The target is a MutT/nudix family protein from Bacillales.

Target sequence: MGYCEDLREMIGDSPLIIVRPSVAIINDKGEILLSRNVGGMWTIPGGILQLNESVEGCITRIVFENMGLKIKALKLFGVYSGKELINRVDERYHTVAIGYLCNEYEGEITSGSDQGIEARFFRLNQLPEEIEPFIKNKLIEFKGHLKK

Starting minibinder sequence: SDEFDRRLKERLSRLVEGGNALLRSFMEANGASSVDELFERYLSSDDPDFREDFEATVAFAAFFDPDLAAILSE

A model of the two together, with the target as the first chain:
Amino acid sequence: MGYCEDLREMIGDSPLIIVRPSVAIINDKGEILLSRNVGGMWTIPGGILQLNESVEGCITRIVFENMGLKIKALKLFGVYSGKELINRVDERYHTVAIGYLCNEYEGEITSGSDQGIEARFFRLNQLPEEIEPFIKNKLIEFKGHLKK
Amino acid sequence: SDEFDRRLKERLSRLVEGGNALLRSFMEANGASSVDELFERYLSSDDPDFREDFEATVAFAAFFDPDLAAILSE
């Protein structure tokens, strides 16, 4: 039973502030690791911080449990907490997102690491159509400014 | 503009110096020793695949770097 589930049982529909560590993992070919629940949208891997767990520990755990990769080094790139981080499906969750970059890891993605999670490396110019719209729209915006 | 180009090159260079995985991997794949070299290649426009790869790489780096994002959002 997870921390958020336990809290929800205690407080009902009241809003929760949650912390979501996430990691952009880059391989030797310069491709980025994306993940999704089956049938869902692709996004960078991440999860909800649990009690007695560091942000980096959360990332390491989630990536290993869901994808079979052992992270060797992490570099913080940002902390995000604005209105754009309110959960689109359930507005009772307000997210503080903590993003990391990683290019030092061991292992290969295993399809059996989690039955409900799909993970794959993508070329940056060949991202999947089903990528989270926030990511897609920002990349289009940034490319537009470069071309001008 | 020359100012936009200067600011962009400066931030990209700092990201490479700081170990940015996307930019370093892109430089290695293209045999470039500096951001200035990459930027000159991009402006010369002699390879559309290179141009697309450069644009994607910089855009993604901006997604993970607020200072770069600010330059690209002005």

Every structure and every verdict on binding here comes from computation, with nothing measured.

## Position 21

Is A21->P a predicted gain, loss or wash? A gain. In the binder's second helix, A21 rests against target I26 and N103, and proline keeps both while also reaching L101. Its compact, nonpolar ring probably fills this spot more fully than a methyl group does. The mutant becomes the best design so far.

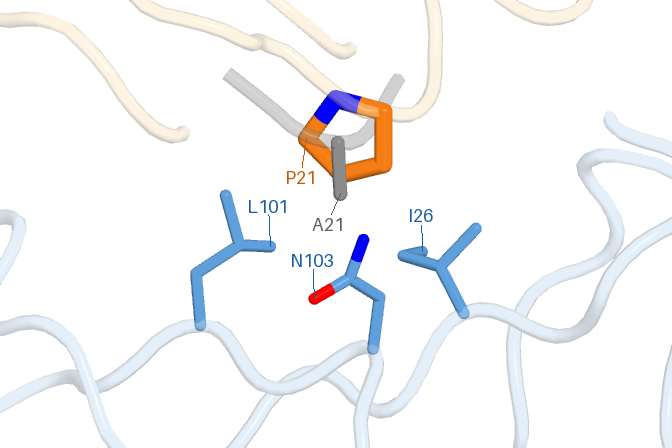
A21->P beside target I26, L101 and N103, with the old side chain gray, the new one orange and target residues blue. The close-ups each come from a single predicted structure, whose polar contacts are dashed; some don't hold up in repeat predictions, and the text doesn't count them.

## Positions 22, 56, 62 and 64

Does L22->A/A56->L/A62->R/F64->H strengthen predicted binding? No, it gets far weaker, and the model cannot place the binder reliably. Beforehand, binder L22 touches target I26 and L124, A56 touches L124 and N125, A62 touches F142, and F64 sits among A24, I32, F77 and L101. Polar histidine seems a poor match for that greasy pocket, but any of the four mutations could be responsible. None is kept.

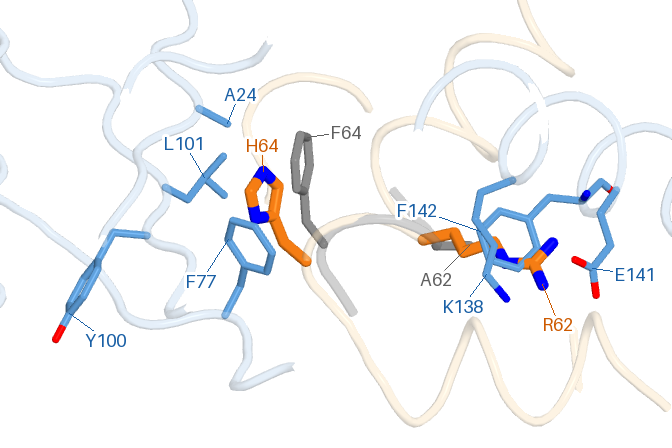
F64->H and A62->R laid onto the earlier pose, with target residues including A24, F77, L101 and F142.

## Positions 52, 55, 63 and 73

Does the E52->D/E55->M/F63->M/S73->P mutant lose predicted affinity? Yes, a great deal, and no dependable complex emerges. Methionine at binder position 55 cannot keep the salt bridge to target K147, and at 63 it removes an aromatic ring that lies against I44, F134, I135, K138 and F142. Binder E52 and S73 only graze the target, though proline could disturb the end of the last helix. The effects cannot be separated, and the set is dropped.

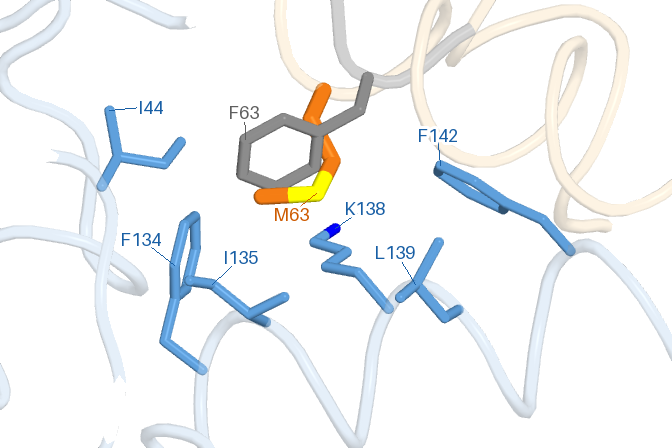
F63->M with target I44, F134, I135, K138, L139 and F142.

## Positions 42, 53, 59 and 73

How does Y42->F/D53->K/A59->L/S73->N fare in the prediction? It is a large loss, leaving the binder's placement uncertain. Binder D53 has a salt bridge with target R123 and a hydrogen bond to N125, so lysine would put like charges together. Binder A59 lies against target K143, where leucine may not fit, while Y42 and S73 make only glancing contact. These explanations are tentative, and the A21->P design stays ahead.

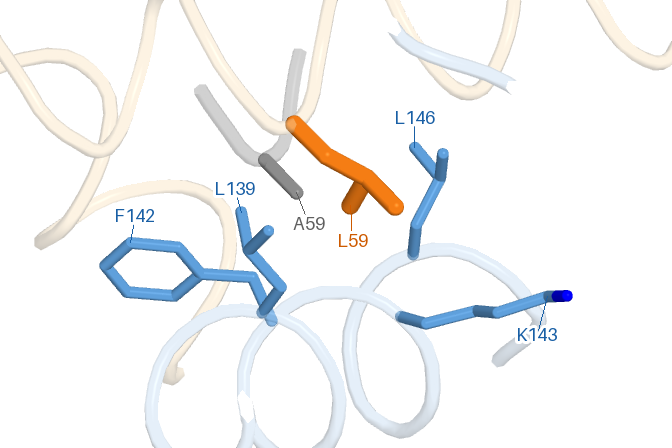
A59->L with target L139, F142, K143 and L146.

## Positions 53 and 60

Is D53->Y/F60->Y predicted to tighten binding? No, binding is much weaker. Binder Y53 leans on target L124 and N125, giving up the salt bridge to R123 and the hydrogen bond to N125. Binder Y60 keeps the phenylalanine's target neighbors, I32, L124, L127 and L139, but brings a hydroxyl into nonpolar surroundings, which may be costly. Binder A59 also loses touch with target K143. Neither tyrosine can be blamed alone, and neither is kept.

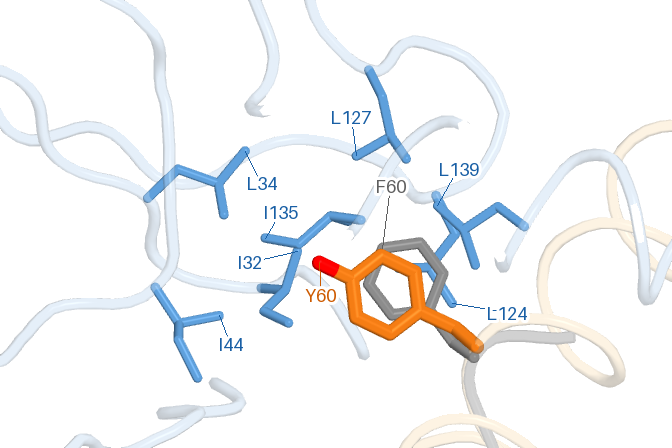
F60->Y among target residues including I32, L124, L127 and L139.

## Positions 29 and 66

Does A29->R/P66->R cost any predicted affinity? No, affinity rises. Binder A29 has no lasting contact, and R29 merely brushes target K29 and G30. Binder P66 skims target F77 and Y80, whereas R66 finds no steady partner in this model. Binder D53 even loses its bonds to target R123 and N125, which suggests they are dispensable. The contacts do not explain the gain. Both arginines are carried forward in the best design so far.

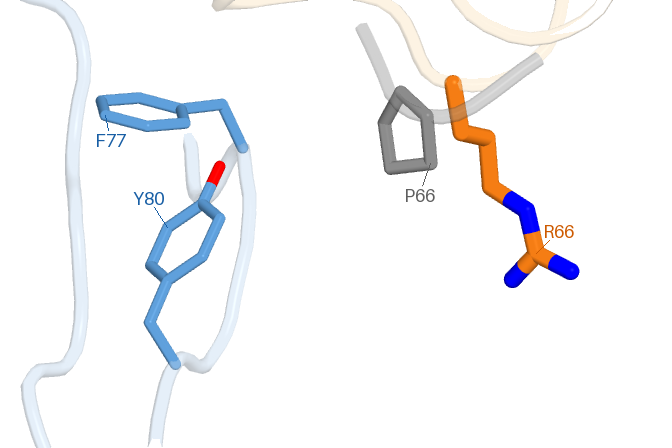
P66->R near target F77 and Y80.

## Position 69

Gain, loss or wash for A69->L? A predicted loss. Either side chain, in the binder's last helix, packs against target F142. With leucine, binder A59 and F63 also meet F142 and F63 reaches L139, but A59 leaves target K143 and binder S73 loses its hydrogen bond to target E141. Leucine may be bulky enough to disturb how the neighboring residues sit. Alanine stays.

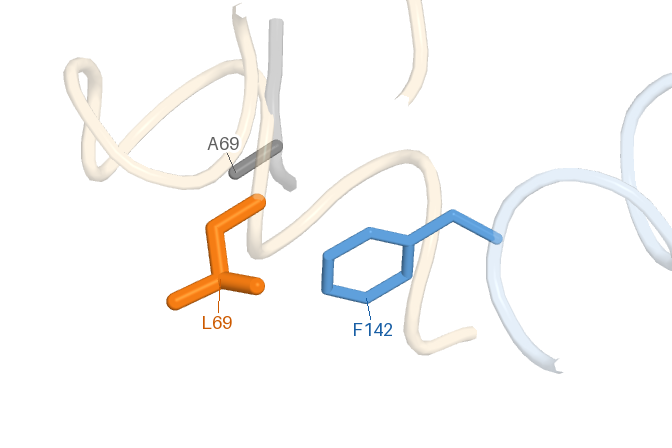
A69->L beside target F142.

## Positions 56 and 58

Does A56->K/V58->I improve computed binding? No, it weakens sharply. Binder K56 retains alanine's contacts with target L124 and N125 but brings its positive charge close to target K143. Binder I58 touches target L146 just as valine does. Around K143, binder E52 gains a salt bridge and E55 a contact, while A59 moves over to target L139. Repulsion between the lysines is a plausible cause, though the isoleucine is not tested separately. Both mutations are discarded.

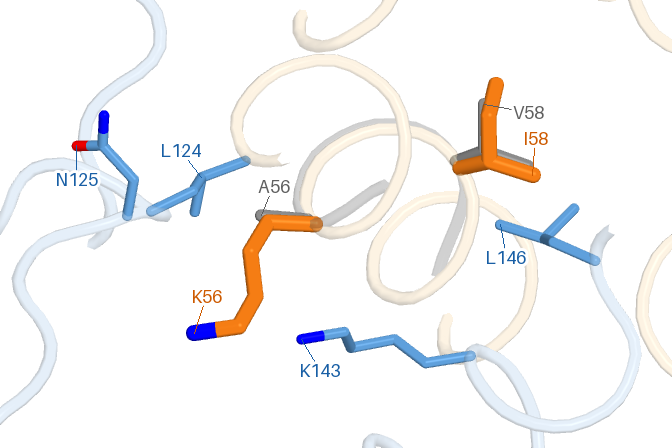
A56->K and V58->I with target L124, N125, K143 and L146.

## Position 73

Does the S73->L mutant give up predicted affinity? No, affinity is about the same. Near the binder's C terminus, serine's hydrogen bond to target E141 gives way to leucine packing against E141 and F142. The added nonpolar contact may roughly pay for the lost bond. With no clear advantage, the best design so far keeps serine.

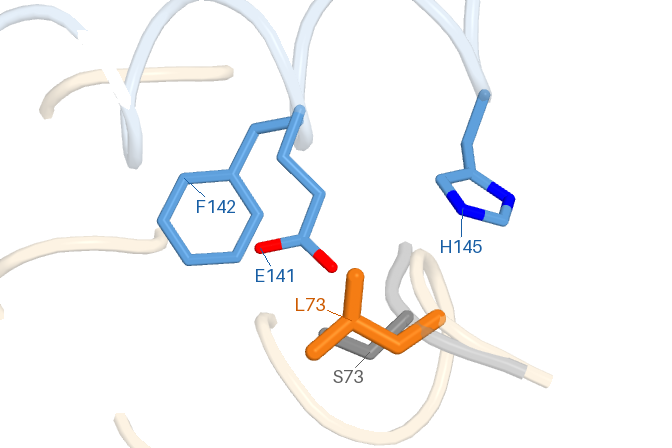
S73->L with target E141, F142 and H145.

## Positions 63 and 69

Where does F63->Y/A69->L leave predicted binding? Far lower, with the binder in a shifted pose. Binder Y63 keeps the backbone hydrogen bond to target Y80 and the contacts with F134 and I135, but trades K138 for I44. Binder position 69 moves from target F142 to Y80, F134 and K138.

The shift brings binder F4 and L8 onto the target, while P21, L22 and S25 lose their holds on target I26, L124 and G30, respectively. Since A69->L alone does less harm, the tyrosine's hydroxyl probably adds to the damage, at least in this pairing. The mutant is set aside.

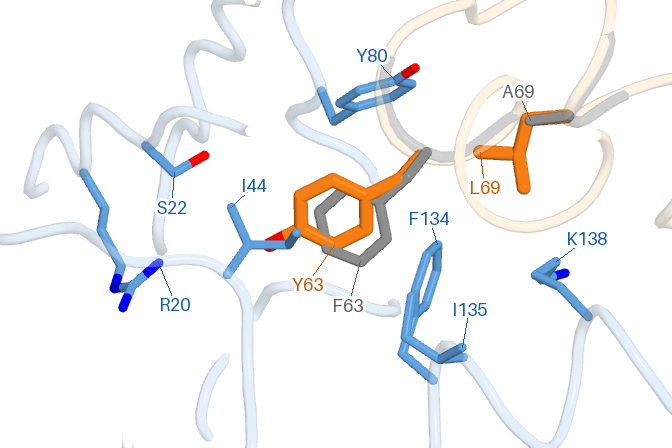
F63->Y and A69->L, with the old binder laid onto the new pose, near target residues including I44, Y80, F134, I135 and K138.

## Position 60

Does F60->V make for stronger predicted binding? No, it stays about level. Binder F60 touches target I32, L124, L127 and L139, and valine reaches only L124. Its neighbors appear to compensate: binder T57 settles on L124, and binder F63 gains L139 and F142 while leaving F134. A large ring thus seems optional here, although phenylalanine remains in the best design so far.

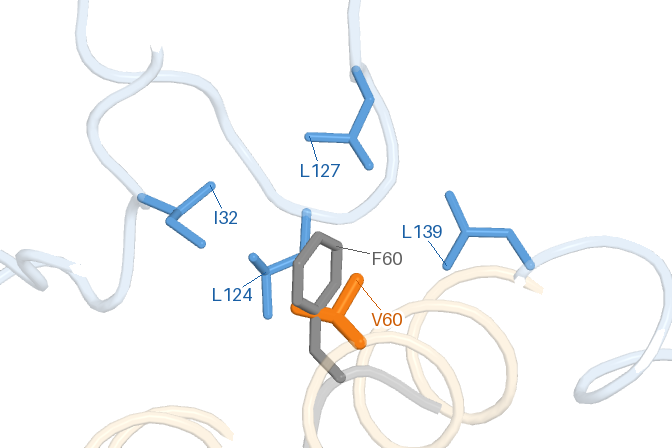
F60->V with target I32, L124, L127 and L139.

## Positions 53 and 62

Is affinity expected to fall with D53->Q/A62->F? Yes, steeply. Binder Q53 rests on target N125, which aspartate only grazes by now, and binder F62 meets target F142 as alanine does. Contacts form elsewhere, including a salt bridge from binder D49 to target R123, but binder P21, S25 and E55 lose target I26, G30 and K147, respectively. A ring in place of a methyl group may lever the binder out of position, though the glutamine could contribute. The pair is dropped.

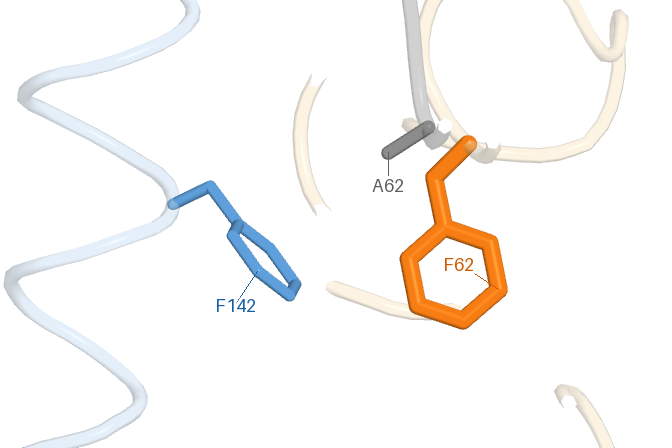
A62->F beside target F142.

## Positions 59 and 64

Is A59->W/F64->Y a computed gain, loss or wash? A heavy loss, with no trustworthy pose. Tryptophan needs far more room than binder A59 occupies against target K143. Tyrosine adds a hydroxyl where binder F64 nestles among target A24, I32, F77 and L101. Crowding or a buried polar group could each explain the result, and neither mutation is retained.

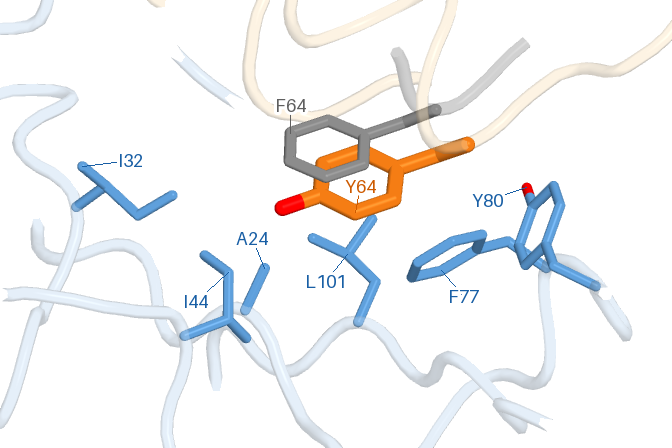
F64->Y with target A24, I32, I44, F77, Y80 and L101.

## Positions 25, 55, 56 and 57

Does S25->R/E55->Q/A56->T/T57->S strengthen binding in the model? No, binding gets weaker. Binder S25 hydrogen-bonds to the backbone of target K29 and G30, while arginine bonds to that of D28 and lies along D28 and G30. Binder Q55 keeps target L146 and K147. Binder T56 stays on target L124 but swaps N125 for a hydrogen bond to K143, and binder S57 loses threonine's light touch on L124.

Target K143 also gains a salt bridge to binder E52 and loses binder A59. The new polar bonds apparently do not make up for what is disturbed, and all four mutations are left behind.

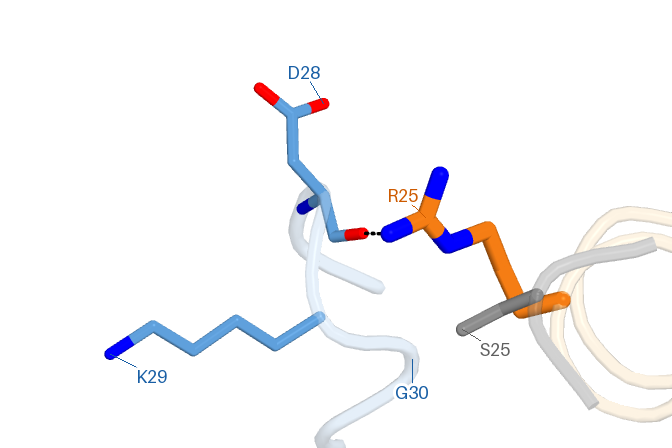
S25->R beside target D28, K29 and G30.

## Positions 43, 60, 69 and 73

Does the L43->Q/F60->V/A69->V/S73->L mutant lose predicted affinity? No, it gains. Binder position 43 has no steady target contact either way. Binder V60 again keeps only target L124, V69 stays on target F142, and L73 exchanges the hydrogen bond to target E141 for packing on E141, F142 and H145. Binder E52 and T57 pick up target N125 and L124, and binder F63 trades target F134 for L85.

F60->V and S73->L are each neutral alone, so the gain may come from the other two mutations or from the combination. Valine might fit against F142 where the longer leucine does not. All four enter the best design so far.

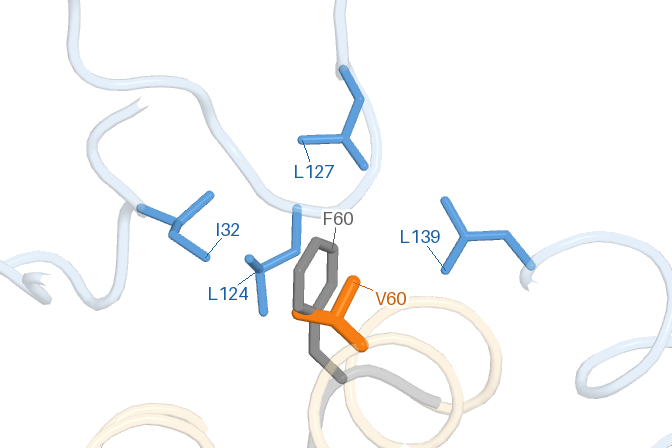
F60->V with target I32, L124, L127 and L139.

## Position 73 again

What does L73->M do to predicted binding? It is a wash. Methionine keeps target E141 and F142 but misses H145, and binder F63 slips off target L85. This end of the binder seems to accept either nonpolar side chain, and leucine stays.

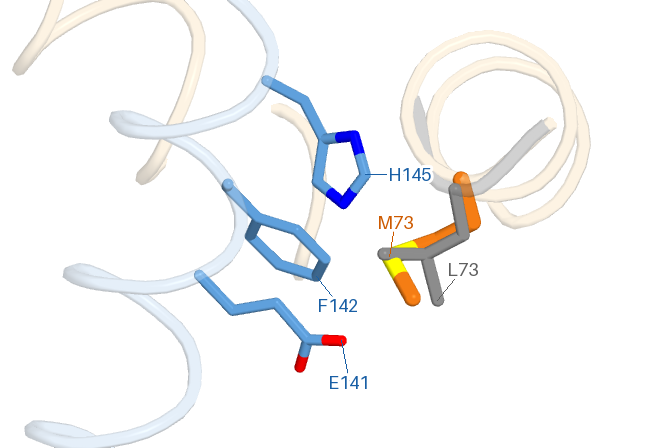
L73->M with target E141, F142 and H145.

## The overall best design

The best design carries A21->P/A29->R/L43->Q/F60->V/P66->R/A69->V/S73->L. It is predicted to bind far better than the start, with a confidently modelled interface.

Final sequence: SDEFDRRLKERLSRLVEGGNPLLRSFMERNGASSVDELFERYQSSDDPDFREDFEATVAVAAFFDRDLVAILLE

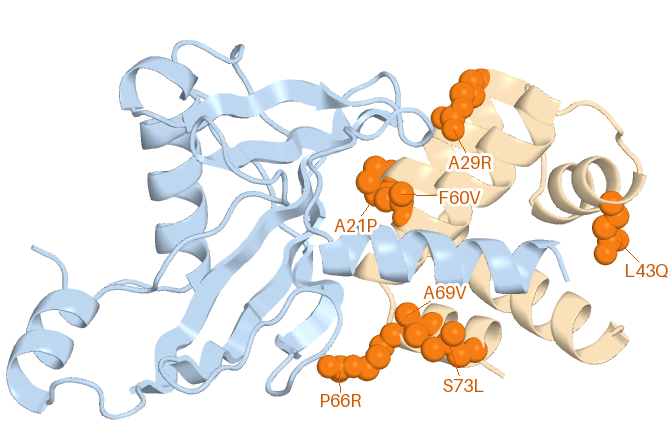
The final complex, with the target pale blue, the binder pale orange and side chains that differ from the start as orange spheres.

## What the target wants

The predictions favor a largely nonpolar interface centered on the binder's fourth helix. Binder F64 fills the pocket of target A24, I32, F77 and L101, while F63 lies against L85, I135, K138, L139 and F142. Every mutant replacing either ring fares far worse, though always alongside other mutations. Position 60 accepts phenylalanine or valine.

Along the target's last helix, the favored binder residues are modest in size: V58 on L146, A59 on K143, and A62 and V69 on F142. Binder L72 and L73 cover F142 and its neighbors, with serine or methionine also tolerated at 73.

At the other edge, binder P21 and L22 cover target I26, and proline at 21 is the only mutation predicted to help by itself. Binder G18 and S25 add hydrogen bonds involving backbone atoms, with target K75 and G30. In the final model, binder R66 bonds to the backbone of target V79, rests on Y80 and forms a salt bridge with E84, although these contacts are not steady when it first appears.

The predictions argue against leucine at binder position 69. Less directly, they discourage bulky side chains at 56, 59 and 62, positive charge near target K143, and polar rings at 60, 63 and 64.